The starting design was a 78-residue helical minibinder, set against a bacterial solute-binding protein family 5 domain-containing protein.

Target: MINSHFQAVEKTINDDPLVITFDLERIYTSQIRAYIKGKINFADGTSLALFQHVQIAENGLDITDYRYHYMNADGQMIFRYDNAPHHREIETFPHHKHLQTGLQCAIMPTVKDILREIDLIIMEALI

Starting binder: DRVAALEDLLRPLRSPESALKAAERFKDFLAEQAEERERRRRRGEPPPSSLSDEEFEELAELAERVFREVEAELRRRQ

Structure prediction before any mutation:
């Protein structure tokens, strides 16, 4: 269950045509808990730092913690999605999105959602 | 400038198959942008980007040409 989930994450990344390289590491902390982390590099020089922790639960696999940090070639944040419990005032707590302009409400994205958003940012810069 | 930017984006791609997917994705994106440009024109609103109609058409033609060239290359390898 955990292995097939991480295989799907890696396949989603590998299938994105604007990804030029990626380096991901799987860490199993117990028989029921693991995380995947690493960096994905895109054709325009931007990159995504990805972290996702999962746990086997009664009804399947839970994503308990995540951090998707997208940045330009200079390392400046373009956006970040995470669920760290530091912003109790927002309606989507603990899920939120950071922009240069500040904090936003956001539901938990999939890895595919993140890659689609990045693809649009890259393409919008061309027009 | 934008022609050069598209060429620079496509240069590091991992394979002709990736280039085809990227070109197709970009064509679809430009089709959506063309629809939005037309909707805004009908409403008397400014276009969604700073591109002139001529610049937009040139970019759309380039994207179509790139798609056809990569597609033809892949067909030859089949």
């Amino acid at each position: 269950m955990i292995n097939s989930h991480f295989q799907a994450v890696e396949k989603t990344i590998n299938d994105d045509p604007l990804v030029i390289t990626f380096d991901l590491e799987r860490i199993y902390t117990s028989q029921i808990r693991a995380y995947i982390k690493g960096k994905i590099n895109f054709a325009d020089g931007t990159s995504l730092a990805l972290f996702q922790h999962v746990q086997i639960a009664e009804n399947g696999l839970d994503i308990t913690d995540y951090r998707y940090h997208y940045m330009n070639a200079d390392g400046q944040m373009i956006f970040r999605y995470d669920n760290a419990p530091h912003h109790r005032e927002i309606e989507t707590f603990p899920h939120h999105k950071h922009l240069q302009t500040g904090l936003q409400c956001a539901i938990m994205p999939t890895v595919k959602d993140i890659l689609r958003e990045i693809d649009l940012i890259i393409m919008e810069a061309l027009i | 400038d934008r022609v050069a930017a598209l060429e620079d984006l496509l240069r590091p791609l991992r394979s002709p198959e990736s280039a085809l997917k990227a070109a197709e994705r970009f064509k679809d994106f430009l089709a959506e942008q063309a629809e939005e440009r037309e909707r805004r024109r009908r409403r008397g609103e400014p276009p969604p980007s700073s591109l002139s109609d001529e610049e937009f058409e040139e970019l759309a033609e380039l994207a179509e040409r790139v798609f056809r060239e990569v597609e033809a290359e892949l067909r030859r390898r089949q």

The binder's first helix and the following loop lay against target L18, I20, A43, D44 and I122, with binder R14 hydrogen-bonding to the backbone of target N14, D16 and V19. Its second helix ran from target P17 along the helical face bearing D119, M123 and L126, while binder S49 and L51 met the terminal I127. All structures here were modelled, and every outcome reflects a computed assessment of the interface rather than a measurement.

## S49W

S49W scored far below the starting design. The small loop serine had rested against target I127, and with tryptophan no reliable pose emerged. The indole may have been too bulky for this spot.

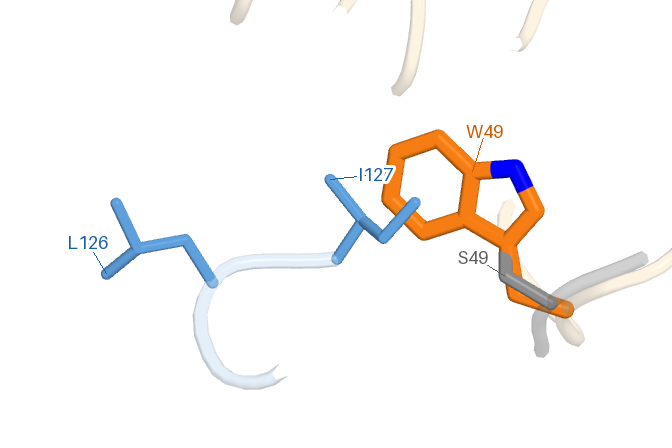
Binder S49W laid onto the earlier pose near target L126 and I127, with the old side chain gray, the new one orange and target residues blue. In every panel, a dashed line is a polar contact in that particular model; the discussion ignores those that don't recur across predictions.

## R25I+Q33R

Predicted binding was improved by R25I+Q33R, which became the baseline. On the binder's second helix, position 25 gave up a salt bridge to target D119, and the isoleucine only grazed P17, D119 and M123. Position 33 exchanged packing on target I127 for a salt bridge to E124. Neither substitution was tried alone, so the credit could not be divided.

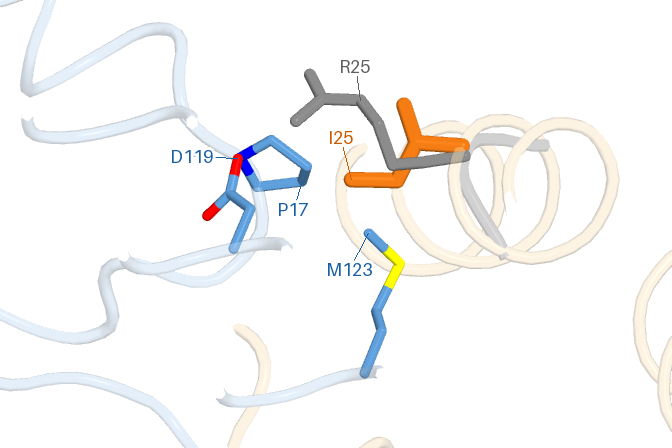
Binder R25I with target P17, D119 and M123.

## K21Q+L51F

The mutant K21Q+L51F underperformed the baseline in silico. Glutamine kept the lysine's contact with target P17 but lost its hydrogen bond to the D15 backbone, while phenylalanine met I127 as leucine had. The lost bond was one possible cause, though the loop substitution could also have contributed.

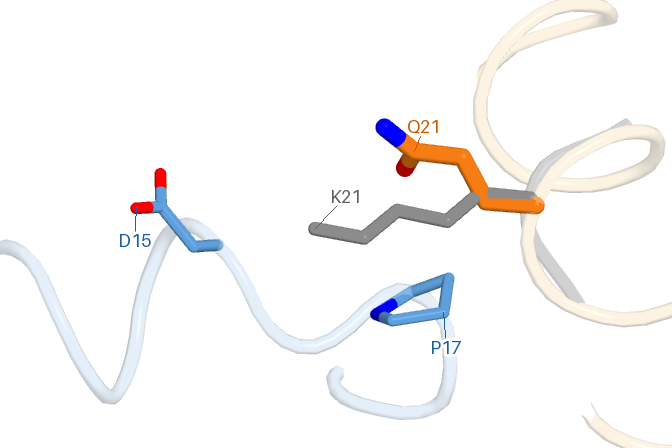
Binder K21Q with target D15 and P17.

## S18Q

S18Q left predicted affinity essentially unchanged and was not kept. The longer side chain still touched target P17 and added hydrogen bonds to the backbone of P17 and V19. However, binder R14 lost bonds to target N14 and D16, and binder L13 left target L18, so gains and losses apparently cancelled.

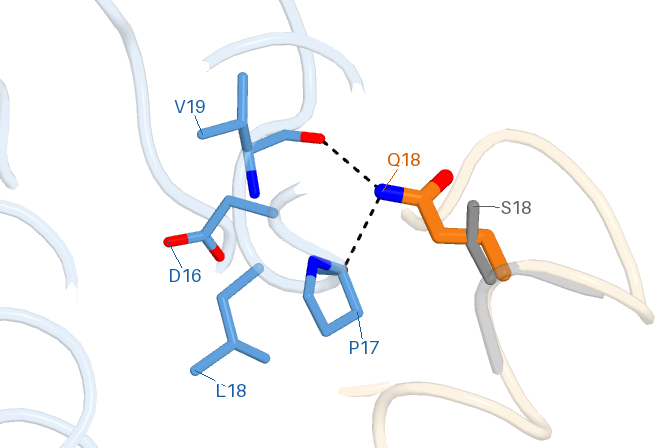
Binder S18Q with target D16, P17, L18 and V19.

## L6V+R33N

With L6V+R33N, predicted binding was reduced. Valine in the binder's first helix brushed target L126 as lightly as leucine had. Asparagine, short and neutral, lost the salt bridge to target E124 and scarcely reached I127. That was the more visible loss, but the pair did not isolate it.

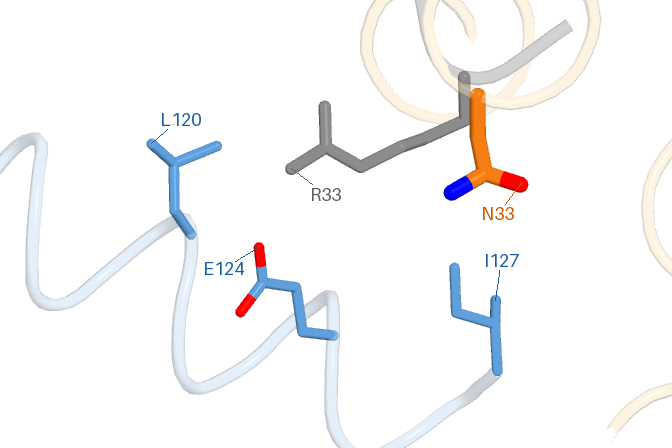
Binder R33N with target L120, E124 and I127.

## E32Y

E32Y was predicted to destabilize the complex. The second-helix glutamate had been at the fringe of target R116, and tyrosine made no lasting contact. So faint a contact explained little, although the loss of a negative charge near the arginine may have mattered.

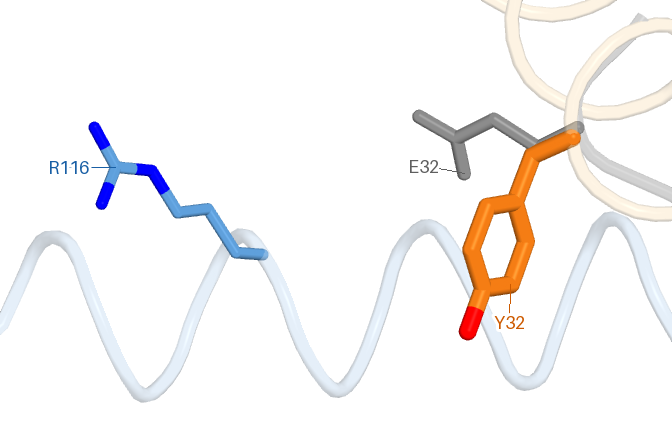
Binder E32Y with target R116.

## R33Y

R33Y scored about level with the baseline, which stayed in place. Tyrosine traded the salt bridge to target E124 for packing on I127, whose backbone gained hydrogen bonds from binder R2 and S49. The salt bridge thus seemed replaceable when other contacts compensated.

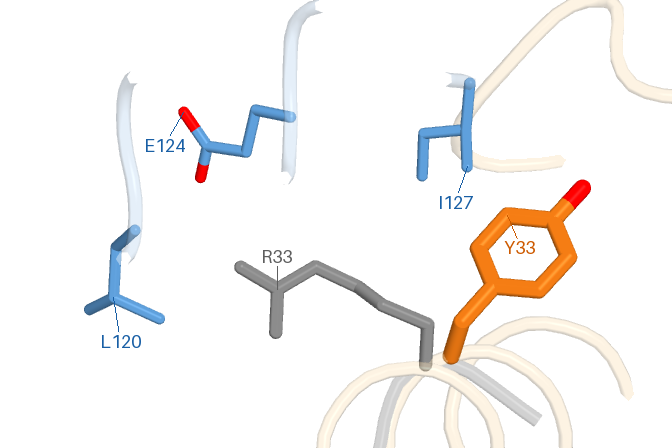
Binder R33Y with target L120, E124 and I127.

## F29Q

Predicted affinity was far lower for F29Q. The second-helix phenylalanine had covered target L120, M123, E124 and I127, whereas the mutant could not be placed with confidence. A polar amide was probably a poor partner for this largely hydrophobic patch.

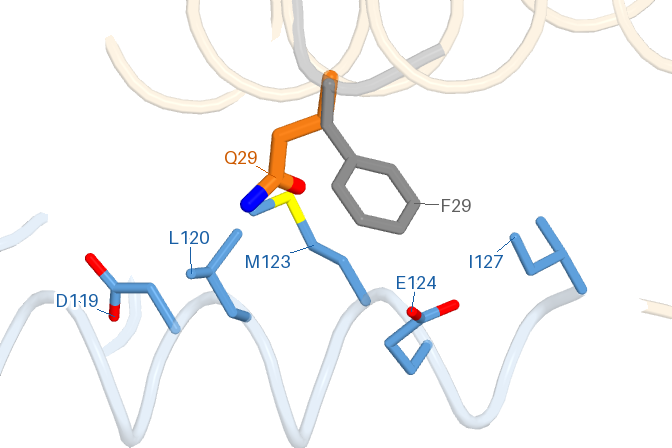
Binder F29Q laid onto the earlier pose, with target D119, L120, M123, E124 and I127.

## R2V

R2V made no appreciable difference to predicted binding and was set aside. In this baseline, arginine near the start of the binder only skimmed target L126, and valine did the same, suggesting that little depended on this side chain.

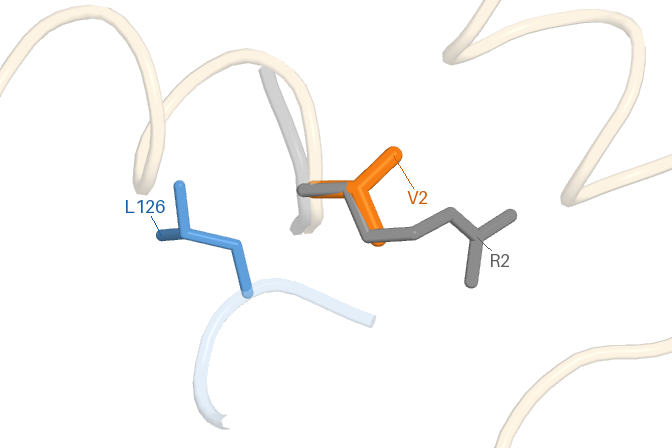
Binder R2V with target L126.

## A22R

A22R scored below the baseline. Alanine in the second helix had sat against target P17, and arginine reached L18 as well. Yet binder L9 shifted from target A43, D44 and I122 to L126, as though the larger residue had disturbed the seating of the first helix.

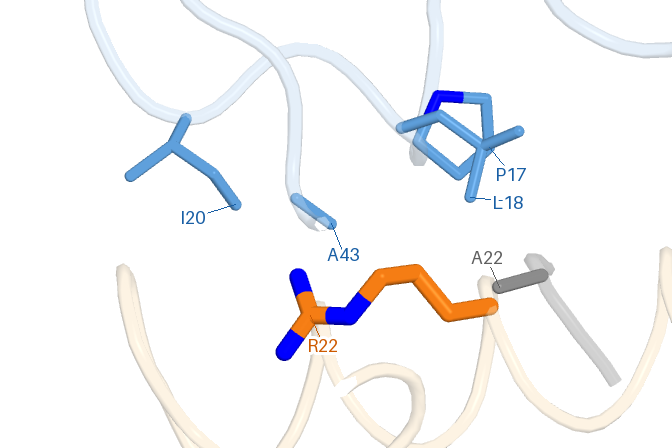
Binder A22R with target P17, L18, I20 and A43.

## F29V

F29V outperformed the baseline in silico and replaced it. Valine retained only target M123 from the ring's broad footprint, but binder L9 gained M123, and binder F26 and L30 gained I127. Some contacts with target D15, P17 and L18 were lost. Set beside glutamine, the result suggested that position 29 needed a nonpolar group, and that a compact one let its neighbours settle onto the target helix.

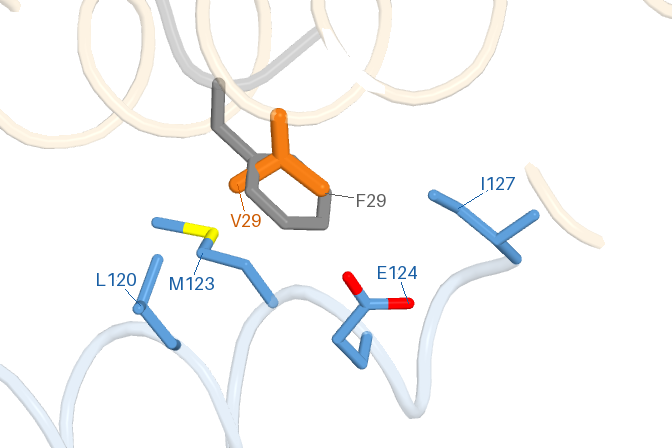
Binder F29V with target L120, M123, E124 and I127.

## R14Y+A22Y

For R14Y+A22Y, predicted binding was greatly reduced. Binder R14 had hydrogen-bonded to target N14, D16 and V19 and lain against I20, while binder A22 was marginally in touch with P17, L18 and M123. No dependable pose remained. Either the missing arginine or crowding at position 22 could have been responsible.

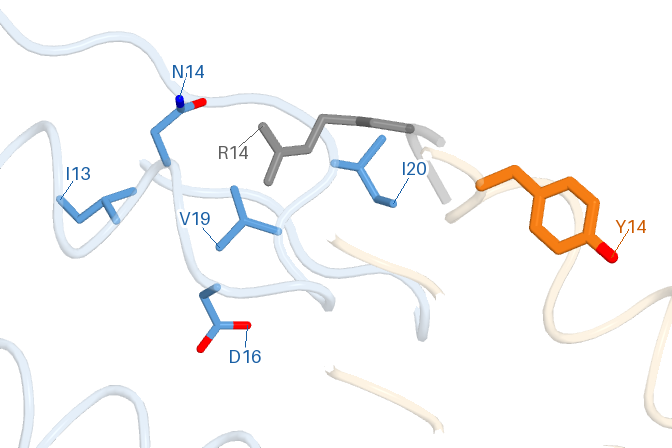
Binder R14Y laid onto the earlier pose, with target I13, N14, D16, V19 and I20.

## L13F+F56W

L13F+F56W fell far below the baseline in silico. The loop leucine had packed against target L18, while binder F56, in the third helix, had no persistent target contact. The mutant's placement was uncertain. Added bulk might have upset either the interface or the binder's own fold.

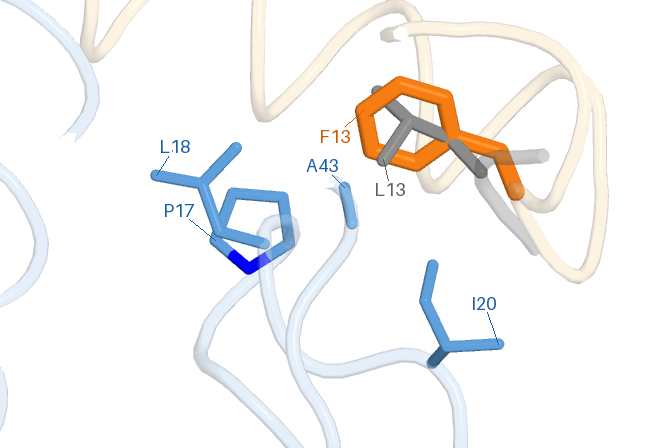
Binder L13F with target P17, L18, I20 and A43.

## R14T

R14T was predicted to destabilize the complex severely. Threonine held none of the arginine's contacts with target N14, D16, V19 and I20, and binder L13 also came away from target L18. This single substitution implied that arginine's reach and its hydrogen-donating guanidinium group anchored the binder's loop.

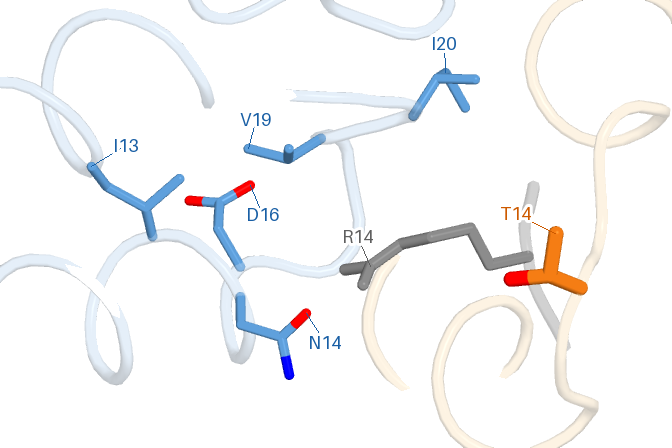
Binder R14T with target I13, N14, D16, V19 and I20.

## L6F+D28E

Predicted affinity was higher with L6F+D28E, and both substitutions were carried forward. Phenylalanine packed against target L126, which leucine had hardly reached. In the second helix, glutamate came just within range of target R116, where the shorter aspartate had made no regular contact. Extra reach plausibly helped at either site, but their shares were not separated.

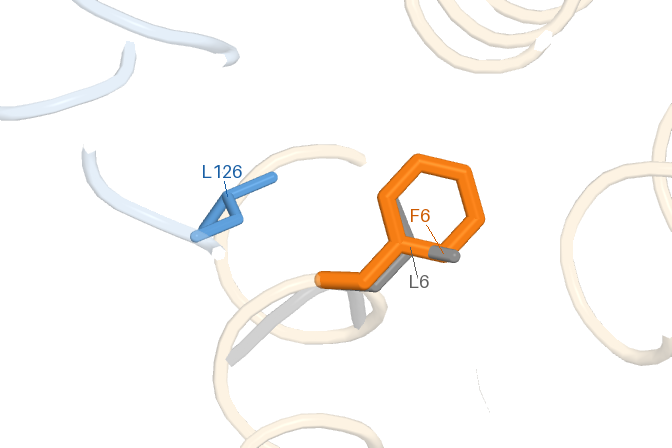
Binder L6F with target L126.

## S49D

S49D scored above the baseline and took its place. The loop serine had by then lost steady contact with the target, and aspartate restored packing on I127, although binder F26 and L51 lost theirs. These contacts did not clearly explain the gain. Unlike tryptophan, aspartate was presumably small enough to fit.

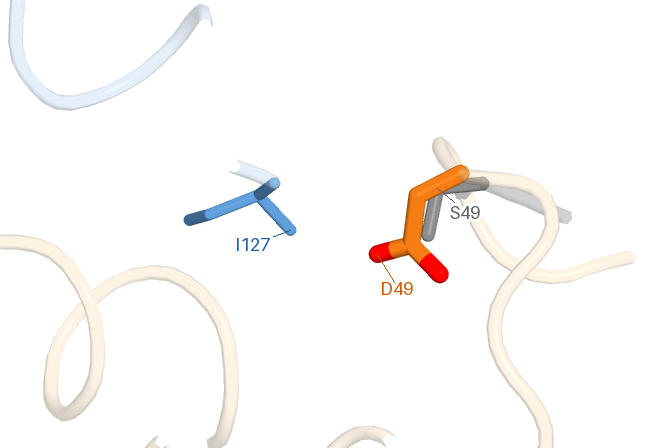
Binder S49D with target I127.

## A22H

The mutant A22H underperformed by a wide margin in silico. Alanine had made only glancing contact with target P17, L18 and M123, and histidine yielded no trustworthy pose. As with arginine, the likely problem was too large a side chain in a narrow space.

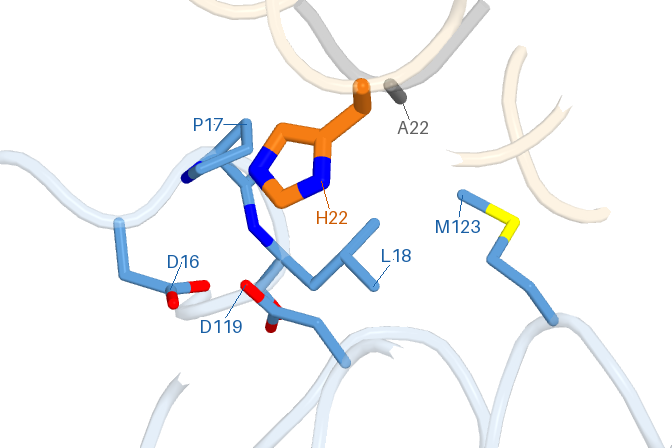
Binder A22H laid onto the earlier pose, with target D16, P17, L18, D119 and M123.

## The resulting design

The best design carried L6F+R25I+D28E+F29V+Q33R+S49D. It scored far above the start, and its interface was predicted with confidence.

Final binder: DRVAAFEDLLRPLRSPESALKAAEIFKEVLAERAEERERRRRRGEPPPDSLSDEEFEELAELAERVFREVEAELRRRQ

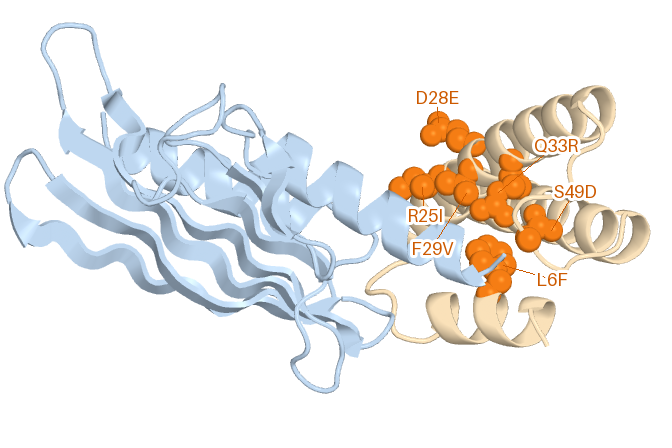
The whole final complex, with the target pale blue, the binder pale orange and side chains that differ from the start as orange spheres.

At the target's P17 loop, the predictions favored arginine at binder position 14, bonding to the backbone, and alanine at 22. Binder L9, P12 and L13 supplied nonpolar contacts with target L18, I20, A43 and I122, though none was tested alone.

Along the target's terminal helix, they favored hydrophobic cover of M123, L126 and I127 by binder F6, I25, F26, V29 and L30, with the clearest evidence for a small nonpolar residue at 29. Acidic residues suited the rim: binder E28 formed a salt bridge to target R116 in the final model, glutamate beat tyrosine at 32, and aspartate was preferred at 49. Binder R33 ended up against target I127 rather than paired with E124; tyrosine had done about as well there, and position 2 had also tolerated change.

The predictions argued against replacing binder R14, enlarging position 22, putting a polar amide at 29 or placing a bulky ring at 49. New contacts were no guarantee of a gain when they displaced existing ones.